Substitutions in a Minibinder Against a Bacterial Thioesterase

The target was a bacterial acyl-CoA thioesterase of the YbgC/FadM family. Its binding site ran along an exposed β-strand and took in neighboring loops and part of a helix.

Target sequence: MKSKLGQRPEFWNDMTESLLFRFPVTVYYEDTDITGVVYHANYLKYCERARSEILGAERLYQIHQQENLSFVVYRAEMNFRRGAVLGDRLEVQTQPTLTSPYRVQFLQNIVRSSDQQTLVKALIELVCIKQEKPVPVPDWIQEHLPPSD

Starting binder, 66 residues: GNFRFVFDVGDPEEALEEFAQAFEFFMRQNPGDEDAREDYEEYFERYMERAREYLEEVEALERAAQ

Modelled complex:
């Protein structure tokens, strides 16, 4: 592997189904332009919502209020392969990995339920920060993550 | 076709170039929004600078633990 996480992972490695978190999304009118096609920025929002559910959005808010804990994205790669349209039912499939005590990696695919086509592939890398300093990812967050193997 | 976007705080000049090339792709819902592009770029640069500082600290902590 070159320096960090490999310079070009097999991008979007095939995910192991038993390790996936699934987040459903329905495409609504507000997500689309006048032709019914999803604005590309909304795929970023779908991925972020999926990550928030995994990390425990309610707990993150409480900890942030008390301890100033947050995650910061330092690297993201996204491949937009096909567009979704109004009325599509999508699933954000996410595989999180603790890649060091301080880092979490998210592999995310957005898949259309009707035909199982992958619309977007993403690799998102974050570091854990508390009070403006890097800290190890808290144990209570690690409890939500599948074993590395 | 496929469209690929890369953000990496370890190469902030490349990341800013990727943003500039992708701006219309991500923002084309509002084609007249070119006036806001400069503000987005400034915000993006500051975010990258902070994130790179955090990453450098993490890398140092990881090396010290080896």
């Amino acid at each position: 592997m070159k320096s960090k996480l490999g310079q070009r992972p097999e991008f979007w490695n095939d995910m192991t189904e038993s390790l996936l978190f699934r987040f459903p999304v329905t495409v609504y009118y507000e997500d689309t332009d006048i032709t019914g096609v999803v604005y590309h920025a909304n795929y970023l929002k779908y991925c972020e919502r999926a990550r928030s559910e995994i990390l425990g959005a309610e707990r993150l808010y409480q900890i942030h209020q008390q301890e100033n804990l947050s995650f910061v994205v330092y690297r993201a790669e996204m491949n937009f392969r096909r567009g979704a349209v109004l009325g599509d039912r999508l699933e954000v499939q996410t595989q999180p990995t603790l890649t060091s005590p301080y880092r979490v990696q998210f592999l995310q695919n957005i898949v259309r339920s009707s035909d199982q086509q992958t619309l977007v592939k993403a690799l998102i890398e974050l570091v854990c920060i508390k009070q403006e300093k890097p800290v190890p990812v808290p144990d209570w967050i690690q409890e939500h993550l599948p074993p590395s193997d | 076709g496929n469209f690929r976007f890369v953000f990496d705080v370890g190469d902030p000049e490349e990341a800013l170039e990727e943003f500039a090339q992708a701006f219309e792709f991500f923002m084309r819902q509002n084609p007249g929004d070119e006036d806001a592009r400069e503000d987005y770029e400034e915000y993006f640069e500051r975010y990258m600078e902070r994130a790179r500082e955090y990453l450098e600290e993490v890398e140092a902590l990881e090396r010290a633990a080896q």

Nothing was measured in a laboratory: every structure and outcome here was computed. In the starting model, the binder's first strand paired with the target's Y74 to F80 stretch. Its first helix met target H40 and F80, and its second lay across target V72, Y102, R103 and P134. Each mutant was made from the running best, initially this design, and compared with it.

The first mutant carried F7H. In the binder's strand, F7 packed against target V73, Y74 and R75 and shared a backbone hydrogen bond with A76. The variant was dropped, with far weaker predicted binding. It could not be placed reliably on the target, perhaps because histidine is smaller and more polar than phenylalanine.

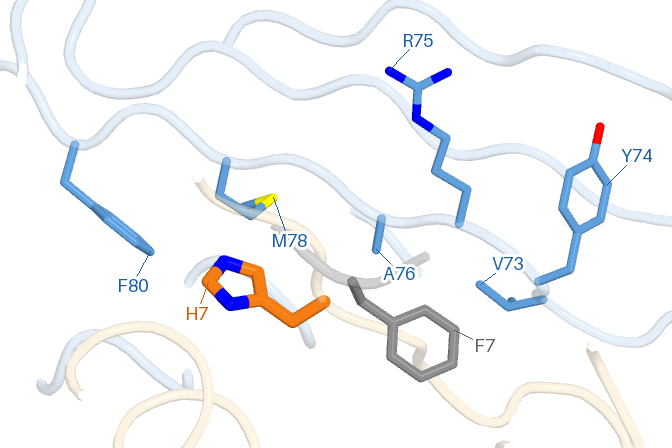
F7H near target V73 to A76, M78 and F80, with the old side chain gray, the new one orange and target residues blue. Each close-up shows one of several predicted models, with close polar atoms joined by dashes; a bond that most other predictions lack is treated as absent in the text.

F7R replaced the same ring with a long, charged side chain. This binder was predicted to bind far more weakly than the running best and had no dependable pose. Arginine probably suited neither the nonpolar packing nor the nearby positive charge of target R75.

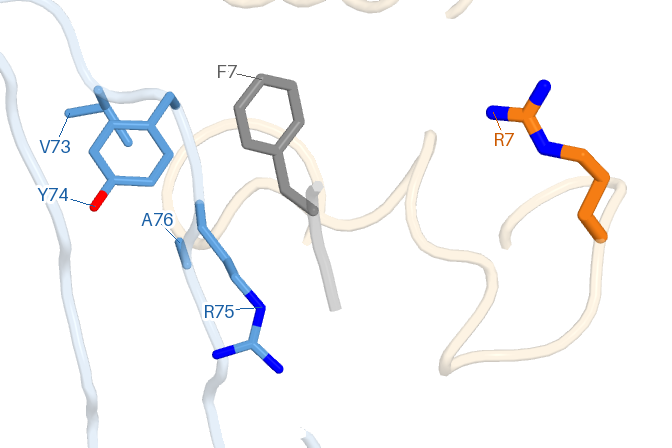
F7R laid onto the earlier design's pose, beside target V73, Y74, R75 and A76.

A51S+L55M altered the binder's second helix, where A51 grazed target V72 and V73 and L55 rested on Y74. In the model, this variant performed far worse than the running best. No trustworthy complex emerged, and the effects of the added hydroxyl and the flexible methionine could not be separated.

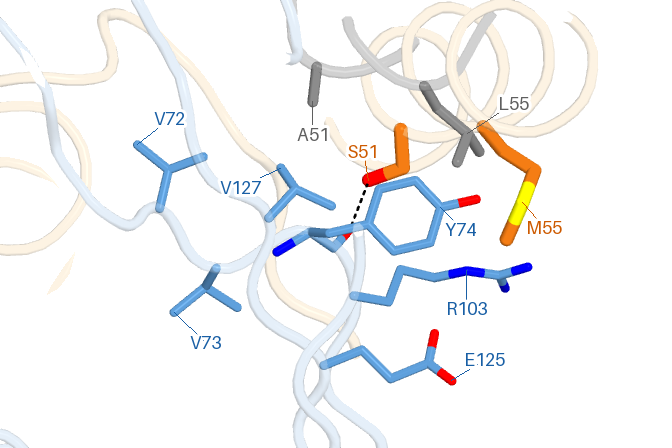
A51S+L55M near target V72, V73, Y74 and R103.

In R4Y+E57S, the binder gave up a strand arginine that brushed target E77, M78 and N79, and a helical glutamate that packed on P134. With these substitutions, binding was expected to weaken greatly. The pose became uncertain, and either the bulky tyrosine or the shortened side chain at 57 could have been responsible.

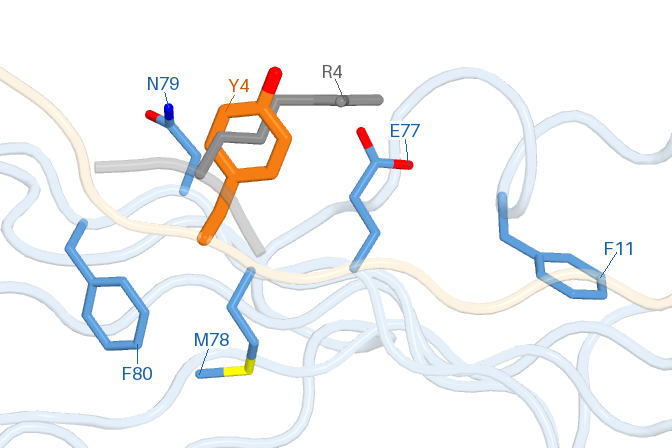
R4Y beside target F11, E77, M78, N79 and F80.

L61I moved a side-chain branch closer to the backbone in a second-helix residue that lay against target Y102. Predicted binding was far weaker than for the running best. No reliable pose was found, and the original contact did not explain so large a response to so modest a change.

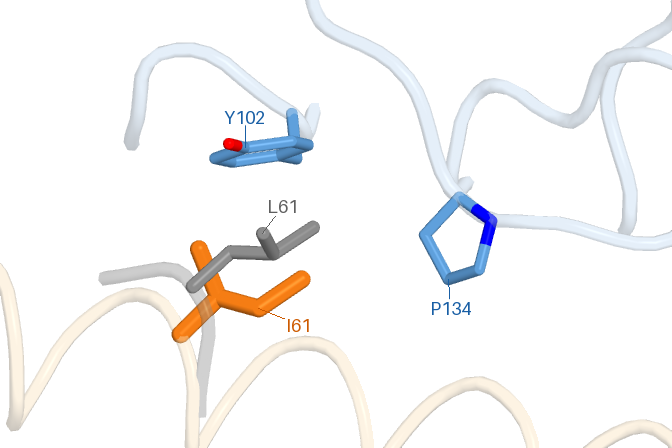
L61I beside target Y102 and P134.

A51E+E59R changed charges in the second helix, where A51 lay just within reach of target V72 and V73, and E59 of R103. The binder's computed affinity fell sharply, and its placement was uncertain. A carboxylate beside valines and an arginine beside another arginine were both plausible liabilities.

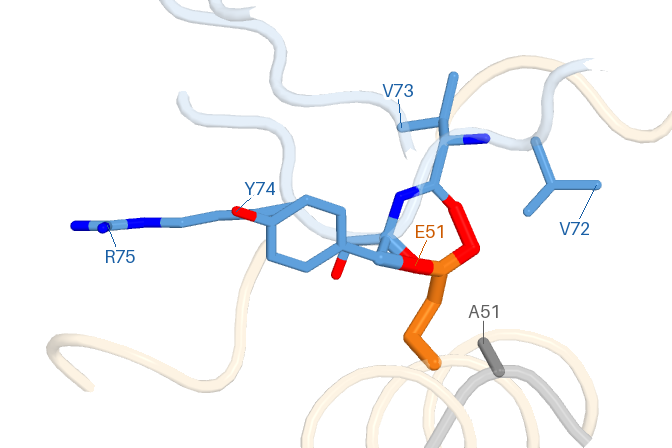
A51E near target V72, V73, Y74 and R75.

G1W+D8E enlarged the binder's terminal glycine, which skimmed target F80 and R81, and lengthened the strand aspartate that formed a salt bridge with R75. The mutant was set aside as a far weaker predicted binder, lacking a credible pose. Keeping the negative charge at 8 did not suffice, though the tryptophan might have done the damage.

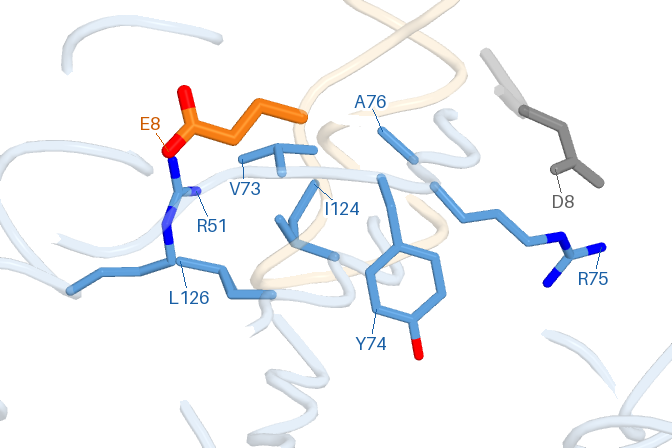
D8E laid onto the earlier design's pose, near target Y74, R75 and A76.

A51L, made alone, put a larger hydrophobic group where alanine had lightly touched target V72 and V73. This binder was computed to bind far less strongly than the running best. It had no settled position, suggesting that the alanine's slight contact reflected a tight space with little room to fill.

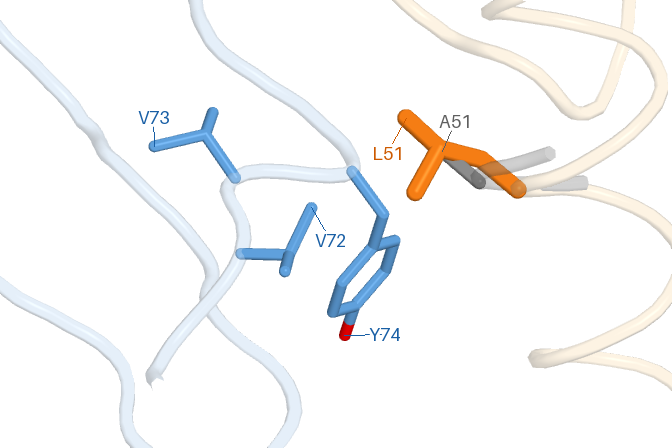
A51L beside target V72, V73 and Y74.

V58I added one carbon to a second-helix residue nestled among target Y102, R103, V127 and P134. Its modelled performance was far below that of the running best. The complex could not be predicted with confidence, possibly because valine already filled this enclosed spot.

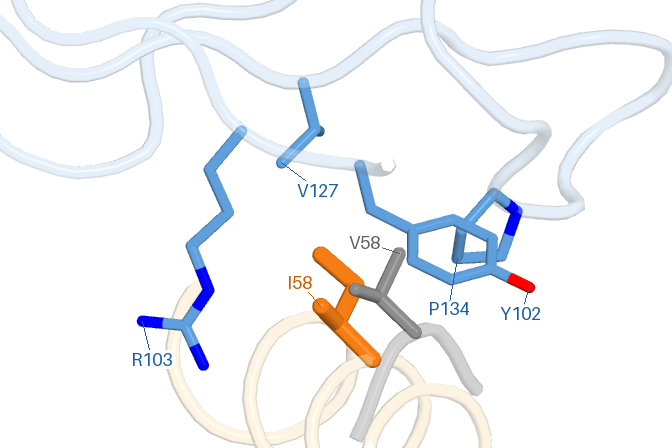
V58I among target Y102, R103, V127 and P134.

F7V+E59R removed the binder's ring from target V73, Y74 and R75 and reversed a charge at the fringe of R103. Binding was expected to weaken severely. No convincing pose remained, and either lost packing or charge repulsion could have accounted for it.

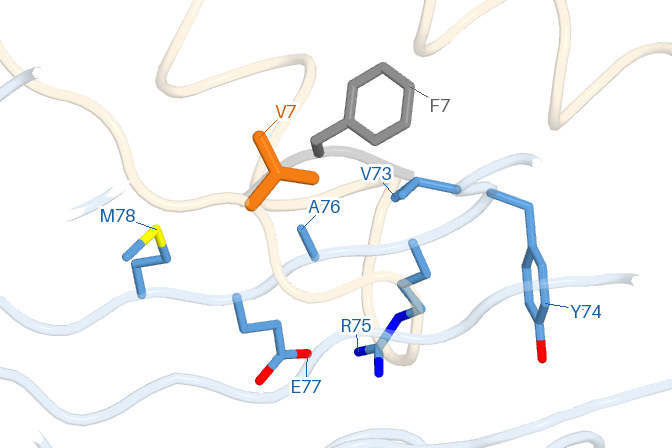
F7V laid onto the earlier design's pose, along target V73 to M78.

F7V was then made alone, changing only the residue that packed on target V73 to R75. The prediction was again far weaker binding with no reliable pose, so E59R was not needed for that result. Valine is hydrophobic and favors strands, which implied that this position also needed phenylalanine's size or flat shape.

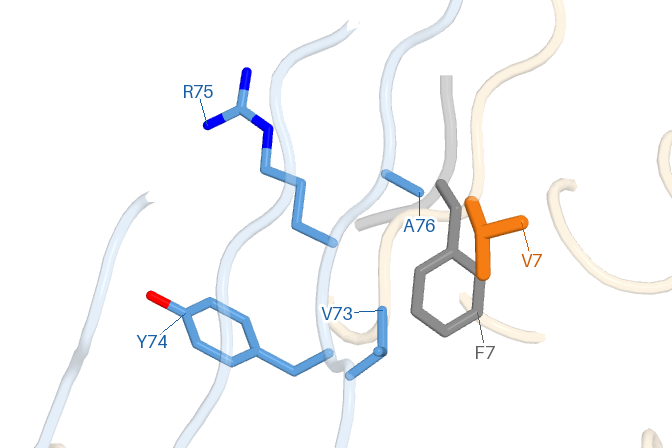
F7V beside target V73, Y74, R75 and A76.

R50K+Y54F changed the second helix's partners for target E132. R50 formed a salt bridge with it, while Y54 hydrogen-bonded to it and packed on V72, I129 and E132. Computed affinity dropped steeply, leaving the pose undetermined. Charge and ring were both retained, so arginine's reach or tyrosine's hydroxyl may have mattered.

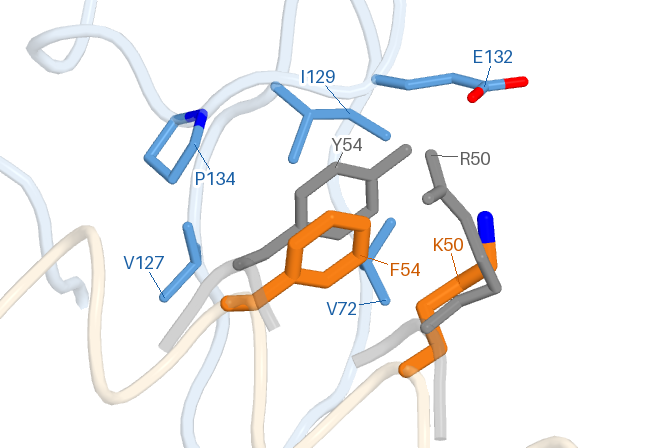
R50K+Y54F near target V72, I129, E132 and P134.

R4T+E62D shortened two binder residues. R4 grazed target E77 to N79, while E62, in the second helix, packed on S100 and Y102, hydrogen-bonded to S100 and formed a salt bridge with R103. The prediction showed no real gain or loss, and the running best stood. T4 hydrogen-bonded to target N79, and D62 kept the polar links but lost the packing. The two effects might have been small, or might have cancelled.

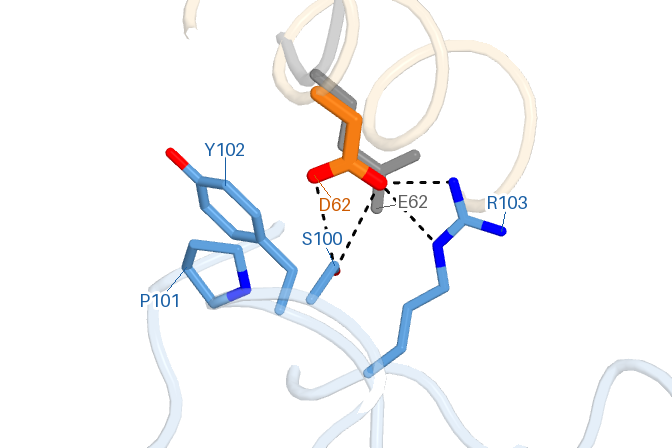
E62D beside target S100, P101, Y102 and R103.

R28M+A51K changed a first-helix arginine with no lasting target contact and the alanine beside target V72 and V73. This binder was predicted to bind far more weakly, and could not be positioned reliably. Crowding by lysine would fit the A51L result, although R28M could not be excluded.

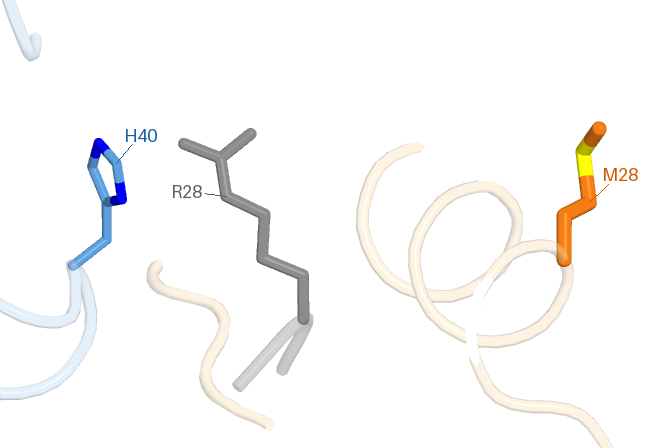
R28M laid onto the earlier design's pose, near target H40.

R4S placed serine alone at the strand position that had brushed target E77 to N79. In the model it performed better than the running best, and took its place. S4 hydrogen-bonded to target N79 and packed on target L5. Elsewhere, binder F5 gained packing on target F80, and binder F25 a backbone hydrogen bond to H40. A short hydroxyl side chain probably suited N79, as threonine had, and may have let the strand settle closer.

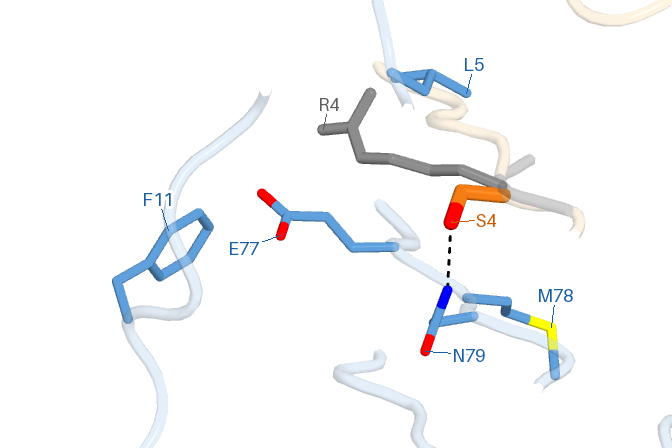
R4S near target L5, E77, M78 and N79.

Q29G+L61I was built on the R4S design. In the first helix, Q29 packed on target Y39 and H40 and hydrogen-bonded to the H40 backbone, while L61 rested on Y102. Binding was expected to stay about the same, and neither substitution was kept. G29 made no lasting contact, but I61 still packed on Y102. The earlier result for L61I therefore seemed to depend on the surrounding sequence.

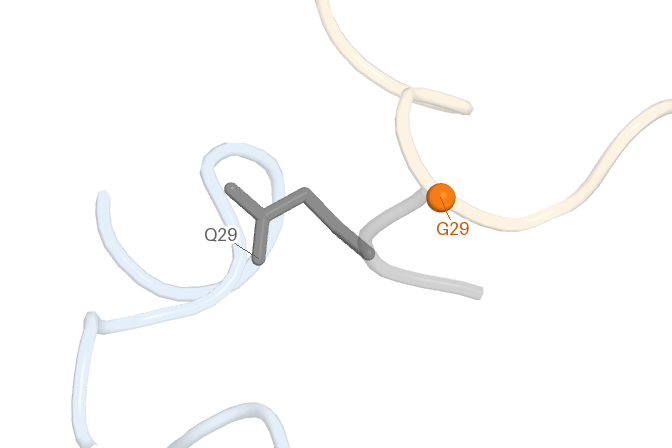
Q29G, with the old binder laid onto the new pose and no target residue close enough to draw.

E17P put proline into the first helix, at a residue that only skimmed target K4. Predicted binding was weaker than for the running best. P17 made no stable contact, the pose shifted, and binder F25 lost its hydrogen bond to target H40 and its packing on H40 and F80. Proline cannot donate a backbone hydrogen bond, so it may have distorted the helix carrying F25.

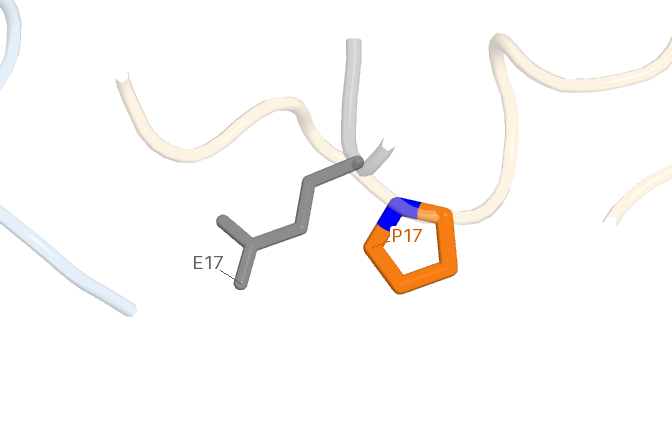
E17P, with the old binder laid onto the new pose and no target residue near enough to show.

D8Y exchanged the strand aspartate that paired with target R75 for an uncharged ring. Computed affinity fell far below that of the running best, with no dependable pose. Loss of the salt bridge was a likely cause, though added bulk would also fit both this mutant and the one containing D8E.

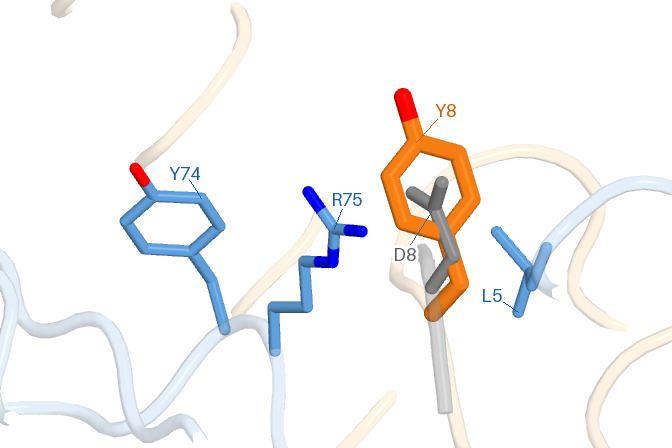
D8Y near target L5, Y74 and R75.

A22M+L55N changed a first-helix alanine that made no steady target contact and the second-helix leucine lying on target Y74. The mutant was kept as the new running best, with stronger predicted binding. N55 still packed on Y74 and added a hydrogen bond to target R103, against which binder E62 now also packed. M22 remained off the interface. The amide offered a plausible explanation, but methionine might have helped within the binder's core, and neither was tested alone.

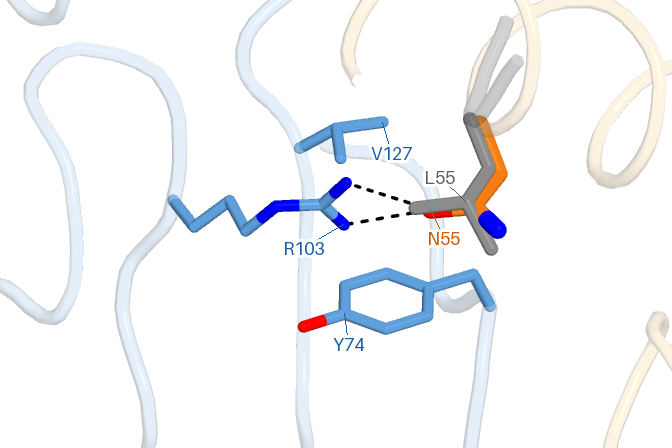
L55N beside target Y74, R103 and V127.

The best design overall thus carried R4S+A22M+L55N. It was predicted to bind far better than the starting design, with a confidently modelled interface.

Final binder: GNFSFVFDVGDPEEALEEFAQMFEFFMRQNPGDEDAREDYEEYFERYMERAREYNEEVEALERAAQ

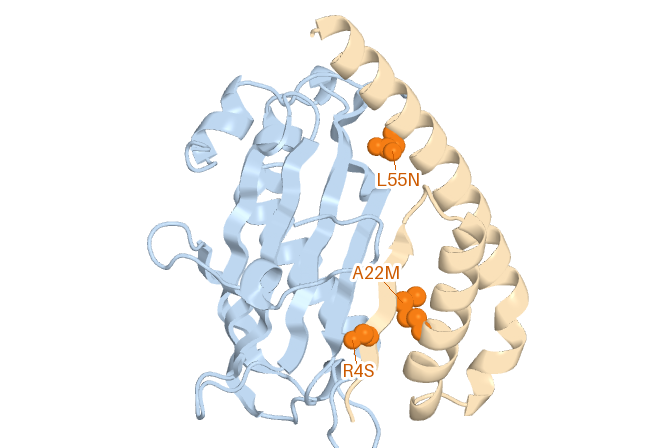
The final complex, with the target pale blue, the binder pale orange and the side chains that differ from the start as orange spheres.

Taken together, the predictions favored a binder strand paired with target Y74 to F80. It was best served by phenylalanine at binder position 7, aspartate at 8 facing target R75, and serine at 4 facing target N79. In the first helix, the rings of F25 and F26 covered target H40 and F80, while Q29 appeared less essential.

Along the second helix, the predictions favored alanine at 51 and valine at 58, with Y47 and Y54 against target V72. Target R103 accepted polar partners: an acidic residue at 62 and asparagine at 55, the latter tested only alongside A22M. The changes to avoid were smaller or polar replacements for F7, a bulky neutral residue at 8, larger side chains at 51 or 58, and proline at 17. Most were tested only on the starting design, however, and L61I showed that a substitution's predicted effect could change with its context.